How does a binder grip a surface that mixes greasy side chains with charged ones? This site, on a J domain-containing protein from Bacteroidota, is built from helices and loops where leucine, isoleucine and tryptophan lie among lysine, arginine and glutamate. A partner must cover the first kind without stranding the second.

Target: MANRFLTGYKTYNTKDGYGNPSEWKKAFQQRMSVDEAKGILSSGEKTPHEILGVSKDATTKQIKTAYHNLLHIWHPDKNPDRLEEATTMTRKIVAAYTLLTE

Starting nanobody: EVQLQASGGGLVQAGGSLRLSCAASRSDISNNVAGWYRQAPGKQRELVASIGPGGVAHYPDSVKGRFAISRDNAENTVYLQMNSLKPEDTAVYYCNTFDDDGRAFWGQGTQVTVSS

Structure prediction before any mutation:
Amino acid sequence: MANRFLTGYKTYNTKDGYGNPSEWKKAFQQRMSVDEAKGILSSGEKTPHEILGVSKDATTKQIKTAYHNLLHIWHPDKNPDRLEEATTMTRKIVAAYTLLTE
Amino acid sequence: EVQLQASGGGLVQAGGSLRLSCAASRSDISNNVAGWYRQAPGKQRELVASIGPGGVAHYPDSVKGRFAISRDNAENTVYLQMNSLKPEDTAVYYCNTFDDDGRAFWGQGTQVTVSS
């Protein structure tokens, strides 16, 4: 599991930074409540479905798939020149998932 | 396993436009997020656009308003329309997506060169 996204691609630059996506992903997921999620999204213009890029009739599987895809994309290691933006977007992604799976 | 073929790069003058294509084969990618990244010489790869299976796009601030990602699920293809190009957009552009197990797949890069 941990090495699957490396099989088709080089990741030489990730070794120098905080590059363990499963650990910070786990920290975000485990600590976010519904109330926190509502707070994070309350000032935003996008719905939870729009944040995850899924239709309003998306299945639970489609929601989970999009969630994991987006976390992979917005990982701080993939966005080193915009760490604050990546962290903010990641919190929104986790919040959207929390609300859609409550 | 998904295979991705990126194309559409080239040389263009500042202010110009290019349209990149990312054609997928061997699997339908319509249920997964797809993205475009770029890597300039001496810089790390950075995300420039992502699009979800429902067609909703996200952009970093550096390209917002100038780049537009889209998808055509019938053609199993993802596009990146790049407008108002600047010399700093010069990079190799890569597309990616995922399979239903979360494994990431990447296309070969296509070079975009924007001359001043």
């Amino acid at each position: 599991m941990a090495n699957r996204f490396l099989t088709g691609y080089k990741t030489y630059n990730t070794k120098d930074g905080y590059g363990n996506p499963s650990e910070w992903k786990k920290a975000f997921q485990q600590r976010m409540s519904v109330d926190e999620a509502k707070g994070i999204l309350s000032s935003g213009e996008k719905t939870p479905h729009e944040i995850l890029g899924v239709s309003k009739d998306a299945t639970t599987k489609q929601i989970k798939t999009a969630y994991h895809n987006l976390l992979h994309i917005w990982h701080p290691d993939k966005n080193p020149d915009r760490l604050e933006e990546a962290t903010t977007m990641t919190r929104k992604i986790v919040a959207a998932y929390t609300l859609l799976t409550e | 396993e998904v295979q991705l073929q990126a194309s559409g790069g080239g040389l263009v003058q500042a202010g110009g436009s290019l349209r990149l294509s990312c054609a997928a084969s061997r699997s339908d990618i319509s249920n997964n997020v797809a993205g475009w990244y770029r890597q300039a010489p001496g810089k790390q790869r950075e995300l420039v656009a992502s699009i979800g299976p429902g067609g909703v796009a996200h952009y970093p601030d550096s390209v917002k308003g100038r780049f537009a990602i889209s998808r055509d699920n019938a053609e199993n293809t993802v596009y990146l329309q790049m407008n108002s190009l600047k010399p700093e957009d010069t990079a190799v552009y890569y597309c990616n997506t995922f399979d239903d197990d979360g494994r990431a797949f990447w296309g070969q890069g296509t070079q975009v060169t924007v001359s001043s």

Every structure and binding outcome here is a computer prediction, not a measurement. Numbering runs sequentially along each chain rather than by an antibody scheme, and the CDRs are the nanobody's variable loops. Each candidate is built on, and compared with, the current lead.

## Candidate 1: F98M

Problem: Binder F98, in CDR3, rests against target N69, H72 and I73. What is the predicted binding outcome of F98M?

Solution: A reduction, so the starting design stays. No reliable pose emerges. Flexible methionine may cover this helix less well than a flat ring.

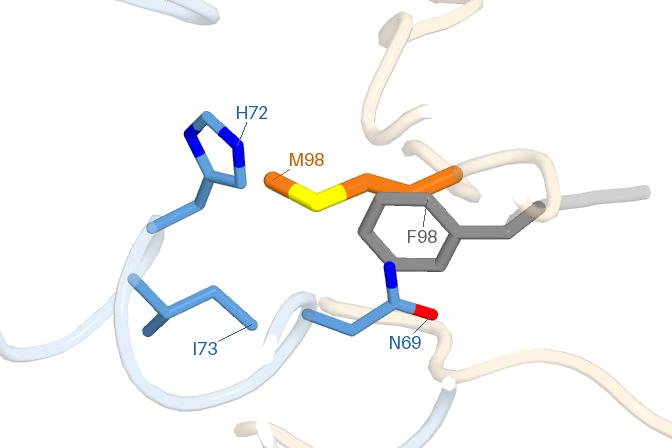
F98M beside target N69, H72 and I73, with the old side chain gray, the new one orange and target residues blue. The close-ups each come from a single predicted structure, whose polar contacts are dashed; the discussion ignores those that don't recur across predictions.

## Candidate 2: Y59I

Problem: Binder Y59, in CDR2, only grazes target E85. Does Y59I improve or worsen predicted binding?

Solution: It improves it greatly, and this becomes the current lead. Isoleucine also just grazes E85, so contacts do not explain the gain. Its branched shape might steady the binder's own strand.

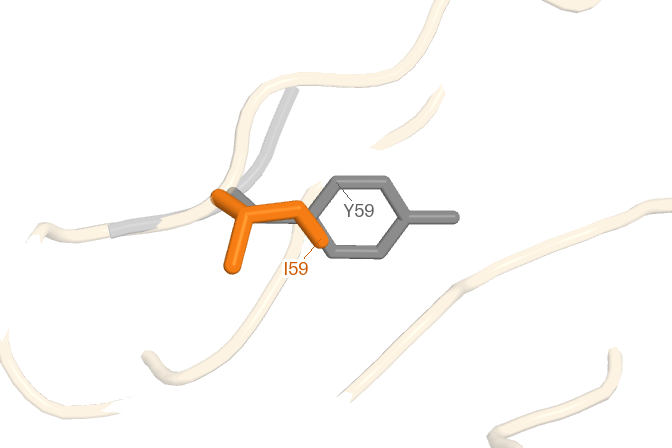
Y59I, with no target residue near enough to draw.

## Candidate 3: A104E

Problem: Binder A104, in CDR3, hardly reaches target H72. Would A104E make a better binder?

Solution: Probably, yes, and it joins Y59I in the current lead. Glutamate lies against H72 and hydrogen-bonds to it, suggesting that a longer, polar side chain bridges a gap alanine cannot.

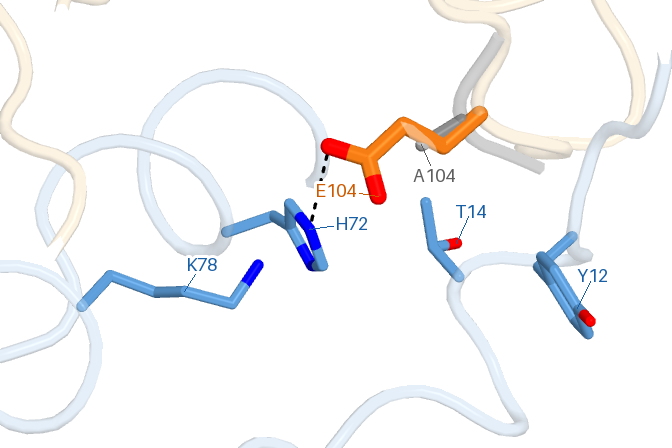
A104E near target Y12, T14, H72 and K78, with the old binder overlaid on the new pose.

## Candidate 4: G52D

Problem: Binder G52, in CDR2, brushes target G53. What happens to predicted binding with G52D?

Solution: It deteriorates sharply, and no trustworthy pose is found. There may be too little room for a side chain beside the target's loop.

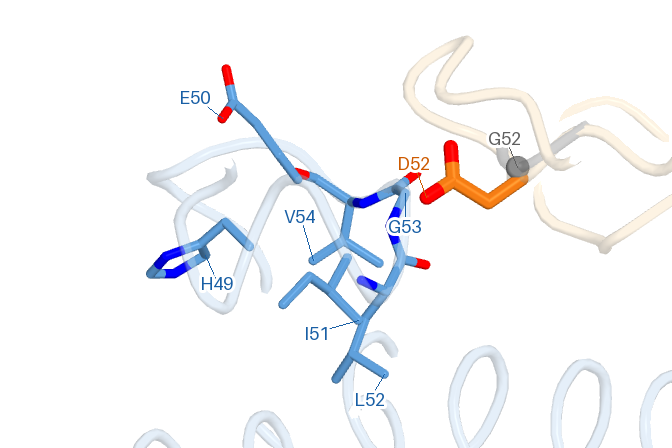
G52D overlaid on the earlier pose, near target E50, I51, L52 and G53.

## Candidate 5: I59N

Problem: Binder I59 makes glancing contact with target E85. What is the predicted outcome of I59N?

Solution: A reduction. Asparagine skims target W74 and E85, which explains little. Since it is close to isoleucine in size, nonpolar character or branching may matter here.

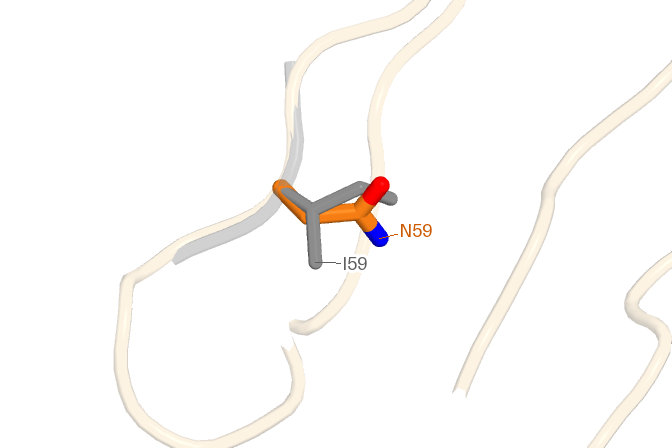
I59N, with no target residue within drawing range.

## Candidate 6: H58K

Problem: Binder H58, in CDR2, hydrogen-bonds to target K46 and the I51 backbone, and nestles against I51, W74 and M89. Does H58K improve or worsen predicted binding?

Solution: It worsens it. Lysine keeps the backbone bond and lies against target L70, W74 and M89, but loses the K46 bond and I51 packing. Histidine can accept a hydrogen bond from K46, whereas another lysine would likely repel it.

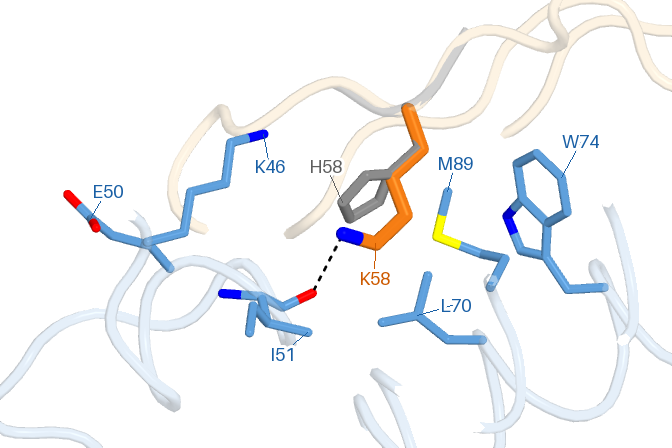
H58K among target K46, I51, L70, W74 and M89.

## Candidate 7: G55L

Problem: Binder G55, in CDR2, scarcely meets target G53. Would G55L make a better binder?

Solution: Probably not; it looks unchanged, and is not kept. Leucine reaches G53 no better, perhaps pointing away. Binder S50 loses contact with target I73 and W74, and binder H58 its backbone bond to target I51, without evident cost.

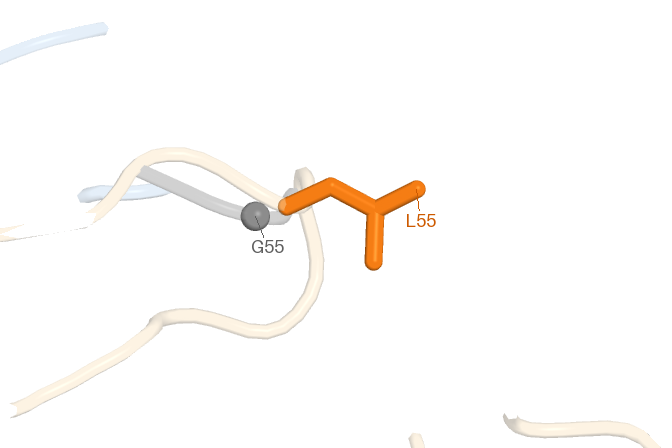
G55L, with no target residue close enough to show.

## Candidate 8: G102S

Problem: Binder G102, in CDR3, has no consistent target contact. What happens to binding with G102S?

Solution: It probably stays level, so glycine remains. Serine grazes target N69, and the backbone of binder A57 gains a hydrogen bond to target K46. Serine may be too short to add much.

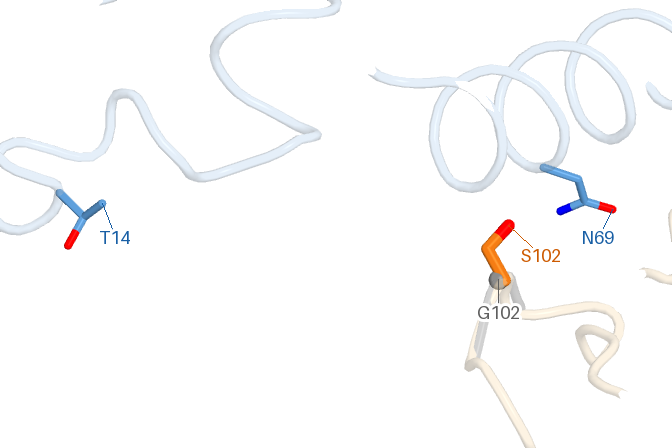
G102S near target T14 and N69.

## Candidate 9: F98G

Problem: The ring of binder F98 covers target N69, H72 and I73. What is the predicted outcome of F98G?

Solution: A large reduction, with no dependable pose. Removing the side chain presumably uncovers the helix and loosens CDR3.

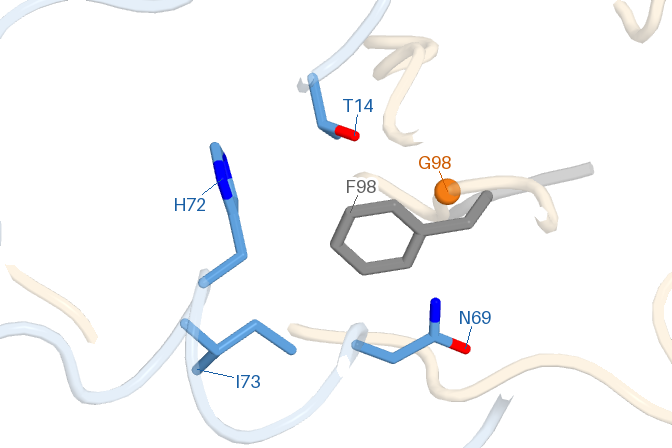
F98G overlaid on the earlier pose, beside target N69, H72 and I73.

## Candidate 10: I59W and G102A

Problem: Binder I59 brushes target E85, while binder G102 lacks a steady partner. Do I59W and G102A together improve or worsen predicted binding?

Solution: They worsen it greatly. Tryptophan only skims target W74 and E85, and alanine finds no partner. Binder S50 and P60 both lose contact with W74. The bulky ring may disturb its neighbours, though neither substitution is tested alone.

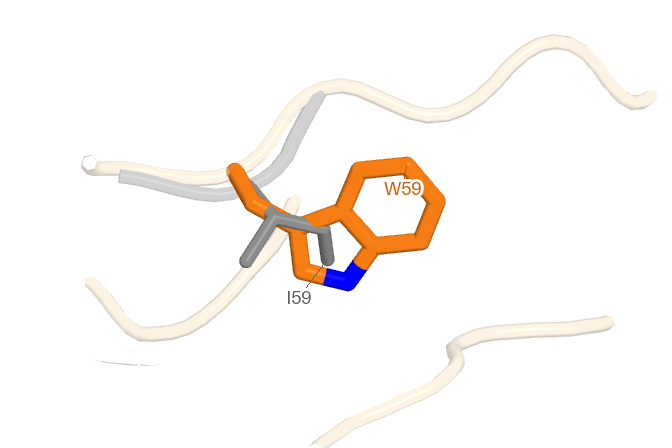
I59W, with no target residue near enough to draw.

## Candidate 11: F105L

Problem: Binder F105, in CDR3, makes no lasting target contact. Would F105L make a better binder?

Solution: Probably not; it looks worse. Leucine makes none either, so contacts offer no explanation. The ring may support the loop from within the binder.

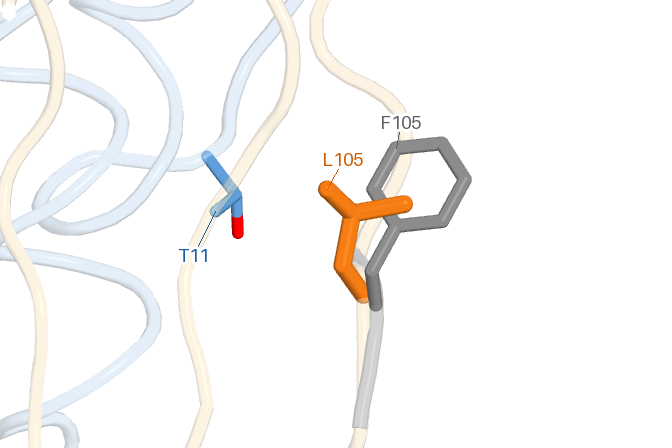
F105L near target T11.

## Candidate 12: G52S and G102A

Problem: Binder G52 lightly touches target G53, and binder G102 has no regular contact. What happens to predicted binding with G52S and G102A?

Solution: It deteriorates sharply. Serine bonds to the target L52 backbone and presses on G53, while alanine stays unengaged. The pose shifts, adding contacts with target I73, K78 and P80 but separating binder S50 from target I73 and W74, and binder V56 from target E50. Crowding at position 52 would fit G52D too, although G102A may contribute.

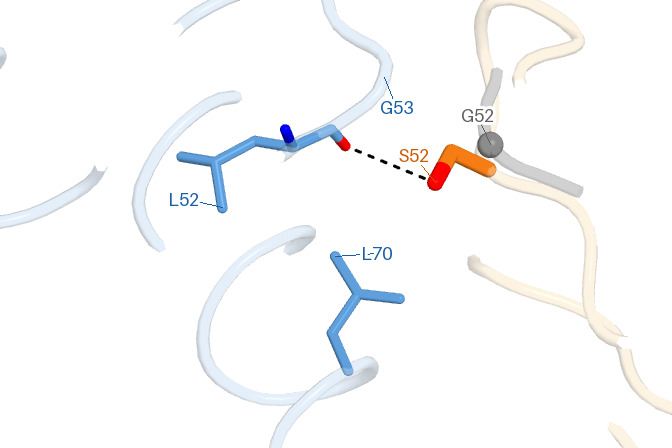
G52S near target L52, G53 and L70.

## Candidate 13: N31K

Problem: Binder N31, in CDR1, skims target Q62 and T65. What is the predicted outcome of N31K?

Solution: No meaningful shift, so asparagine stays. Lysine just reaches T65, and this peripheral position probably leaves its charge in water.

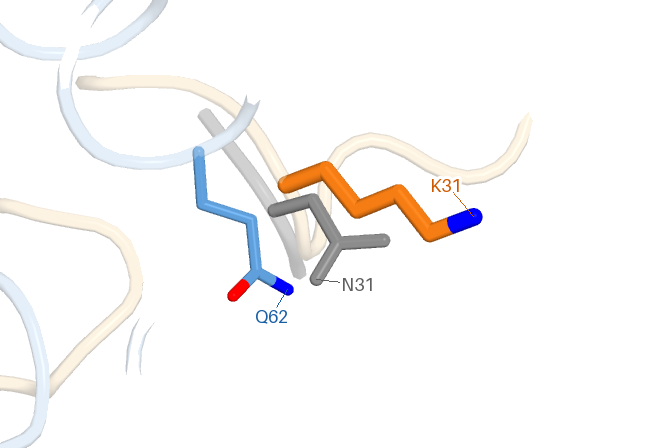
N31K near target Q62.

## Candidate 14: F98M

Problem: The current lead now carries Y59I and A104E, with binder F98 still against target N69, H72 and I73. Does F98M improve or worsen predicted binding in this setting?

Solution: It worsens it greatly. Methionine touches the same three residues, and binder D100 and E104 gain salt bridges to target K61 and K78. However, binder S50 and S62 lose hydrogen bonds to target W74 and R82. The ring's shape seems to matter beyond which residues it touches.

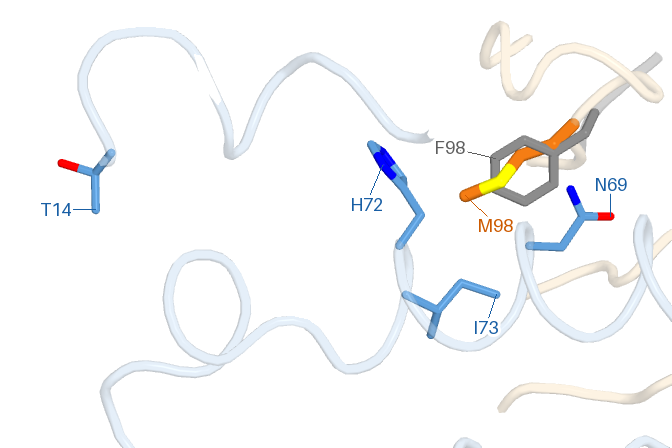
F98M beside target T14, N69, H72 and I73.

## Candidate 15: V33S and I59F

Problem: Binder V33, in CDR1, sits against target N69, L70 and I73, with a backbone hydrogen bond to N69. Binder I59 grazes target E85. Would V33S with I59F make a better binder?

Solution: Probably not; it looks worse. Serine retains N69 but gives up L70 and I73, while phenylalanine merely brushes target W74 and E85. Elsewhere, contacts form with target K46 and a bond to R82 disappears. Lost nonpolar packing is a plausible cause, but either substitution could be responsible.

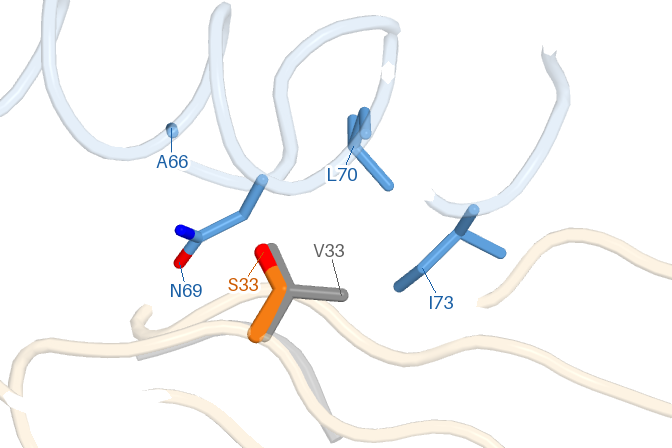
V33S beside target A66, N69, L70 and I73.

## Candidate 16: G54A and G102L

Problem: Binder G54, in CDR2, shares a backbone hydrogen bond with target G53, and binder G102 has no settled partner. What happens to binding with G54A and G102L?

Solution: It probably improves, and both enter the current lead. Alanine keeps the bond and adds packing against target V54, while leucine rests on target H68. Binder A57 and H58 also gain contacts with target K46. Each substitution may bury more surface, so neither earns sole credit.

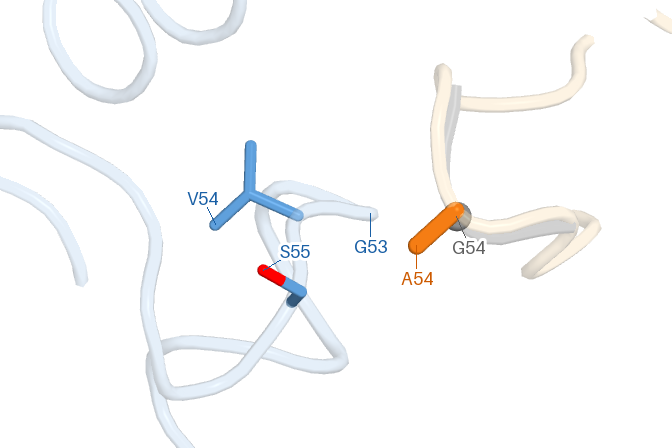
G54A beside target G53, V54 and S55.

## Candidate 17: V56I

Problem: Binder V56, in CDR2, leans on target E50 and G53. What is the predicted outcome of V56I?

Solution: No meaningful shift, and valine stays. Isoleucine meets the same residues, so its extra carbon apparently finds little to fill.

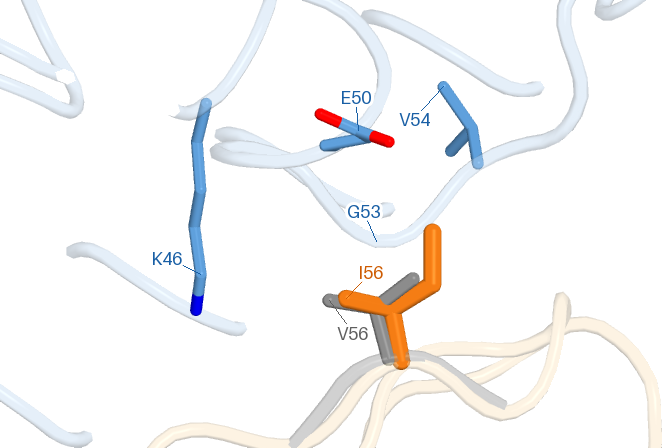
V56I near target K46, E50, G53 and V54.

## Candidate 18: P53T and F98Y

Problem: Binder P53, in CDR2, rests on target G53, and binder F98 on target N69, H72 and I73. Do P53T and F98Y together improve or worsen predicted binding?

Solution: They worsen it. Threonine trades packing for a backbone hydrogen bond to G53, and tyrosine keeps the ring contacts while bonding to H72. Yet binder V33, S50 and V56 lose contacts with target A66, W74 and E50, respectively. Losing proline may relax CDR2, but the two effects cannot be separated.

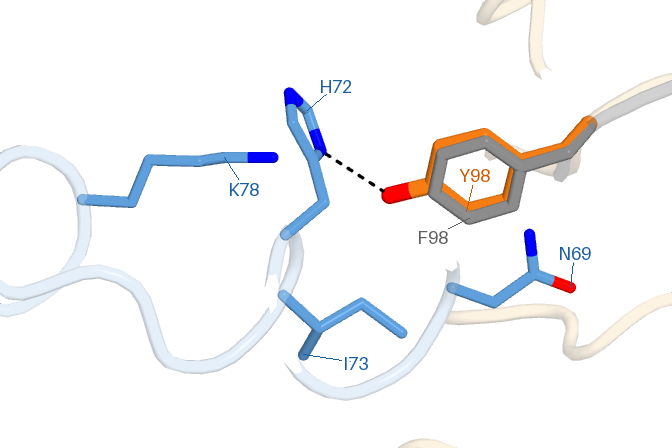
F98Y beside target N69, H72, I73 and K78.

## Candidate 19: P53R

Problem: Binder P53 lies against target G53. Would P53R make a better binder?

Solution: Probably not; it looks far worse, and no convincing pose appears. Arginine may crowd the target while also removing proline's restraint on the loop.

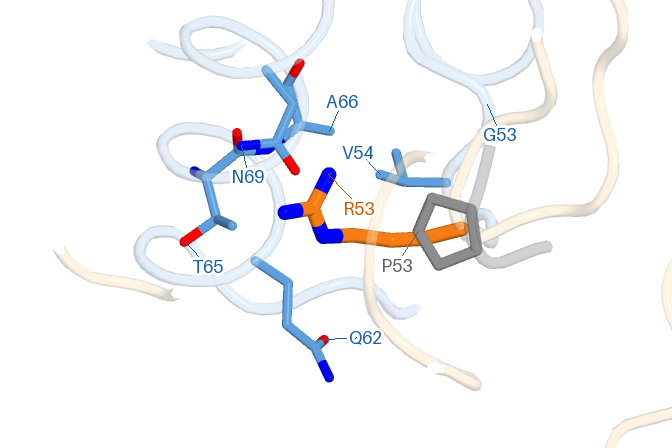
P53R overlaid on the earlier pose, near target G53, V54, Q62, T65, A66 and N69.

## What this target wants

The best design is candidate 16, carrying G54A, Y59I, G102L and A104E. It is predicted to bind far better than the starting nanobody, with a confidently modelled interface.

Final sequence: EVQLQASGGGLVQAGGSLRLSCAASRSDISNNVAGWYRQAPGKQRELVASIGPAGVAHIPDSVKGRFAISRDNAENTVYLQMNSLKPEDTAVYYCNTFDDDLREFWGQGTQVTVSS

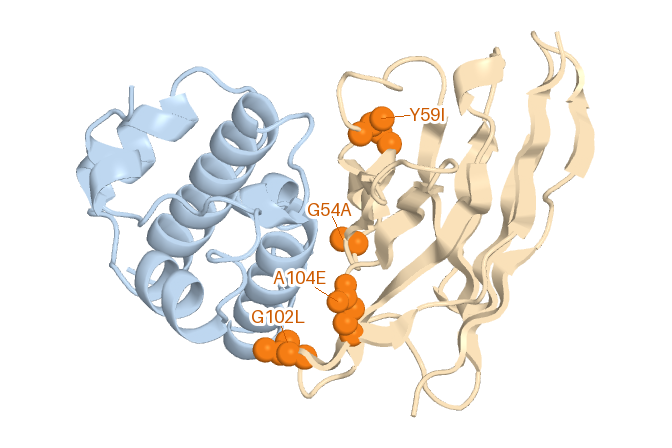
The final complex, with the target pale blue, the binder pale orange and the substituted side chains as orange spheres.

Along the target helix bearing N69, H72 and I73, the predictions favor nonpolar cover: phenylalanine at binder 98 and valine at 33, with leucine at 102 reaching target H68. Glutamate at binder 104 is favored too, although its bond to target H72 is not evident in the final model.

Against the target loop at G53 and V54, they favor a compact CDR2, with glycine at binder 52, proline at 53 and a small residue at 54. Histidine at binder 58 suits the mixed surroundings of target K46, I51, W74 and M89. Isoleucine is preferred at binder 59 and phenylalanine at 105, despite little or no target contact.

Several unvaried binder residues complete the modelled interface. L47 and S50 meet target I73 and W74, while framework E46 forms a salt bridge with target R82.

The predictions argue against a side chain at binder 52, arginine at 53, lysine at 58, asparagine or a large ring at 59, and loss of the ring at 98. They also caution against trusting a new hydrogen bond or salt bridge when established contacts slip elsewhere.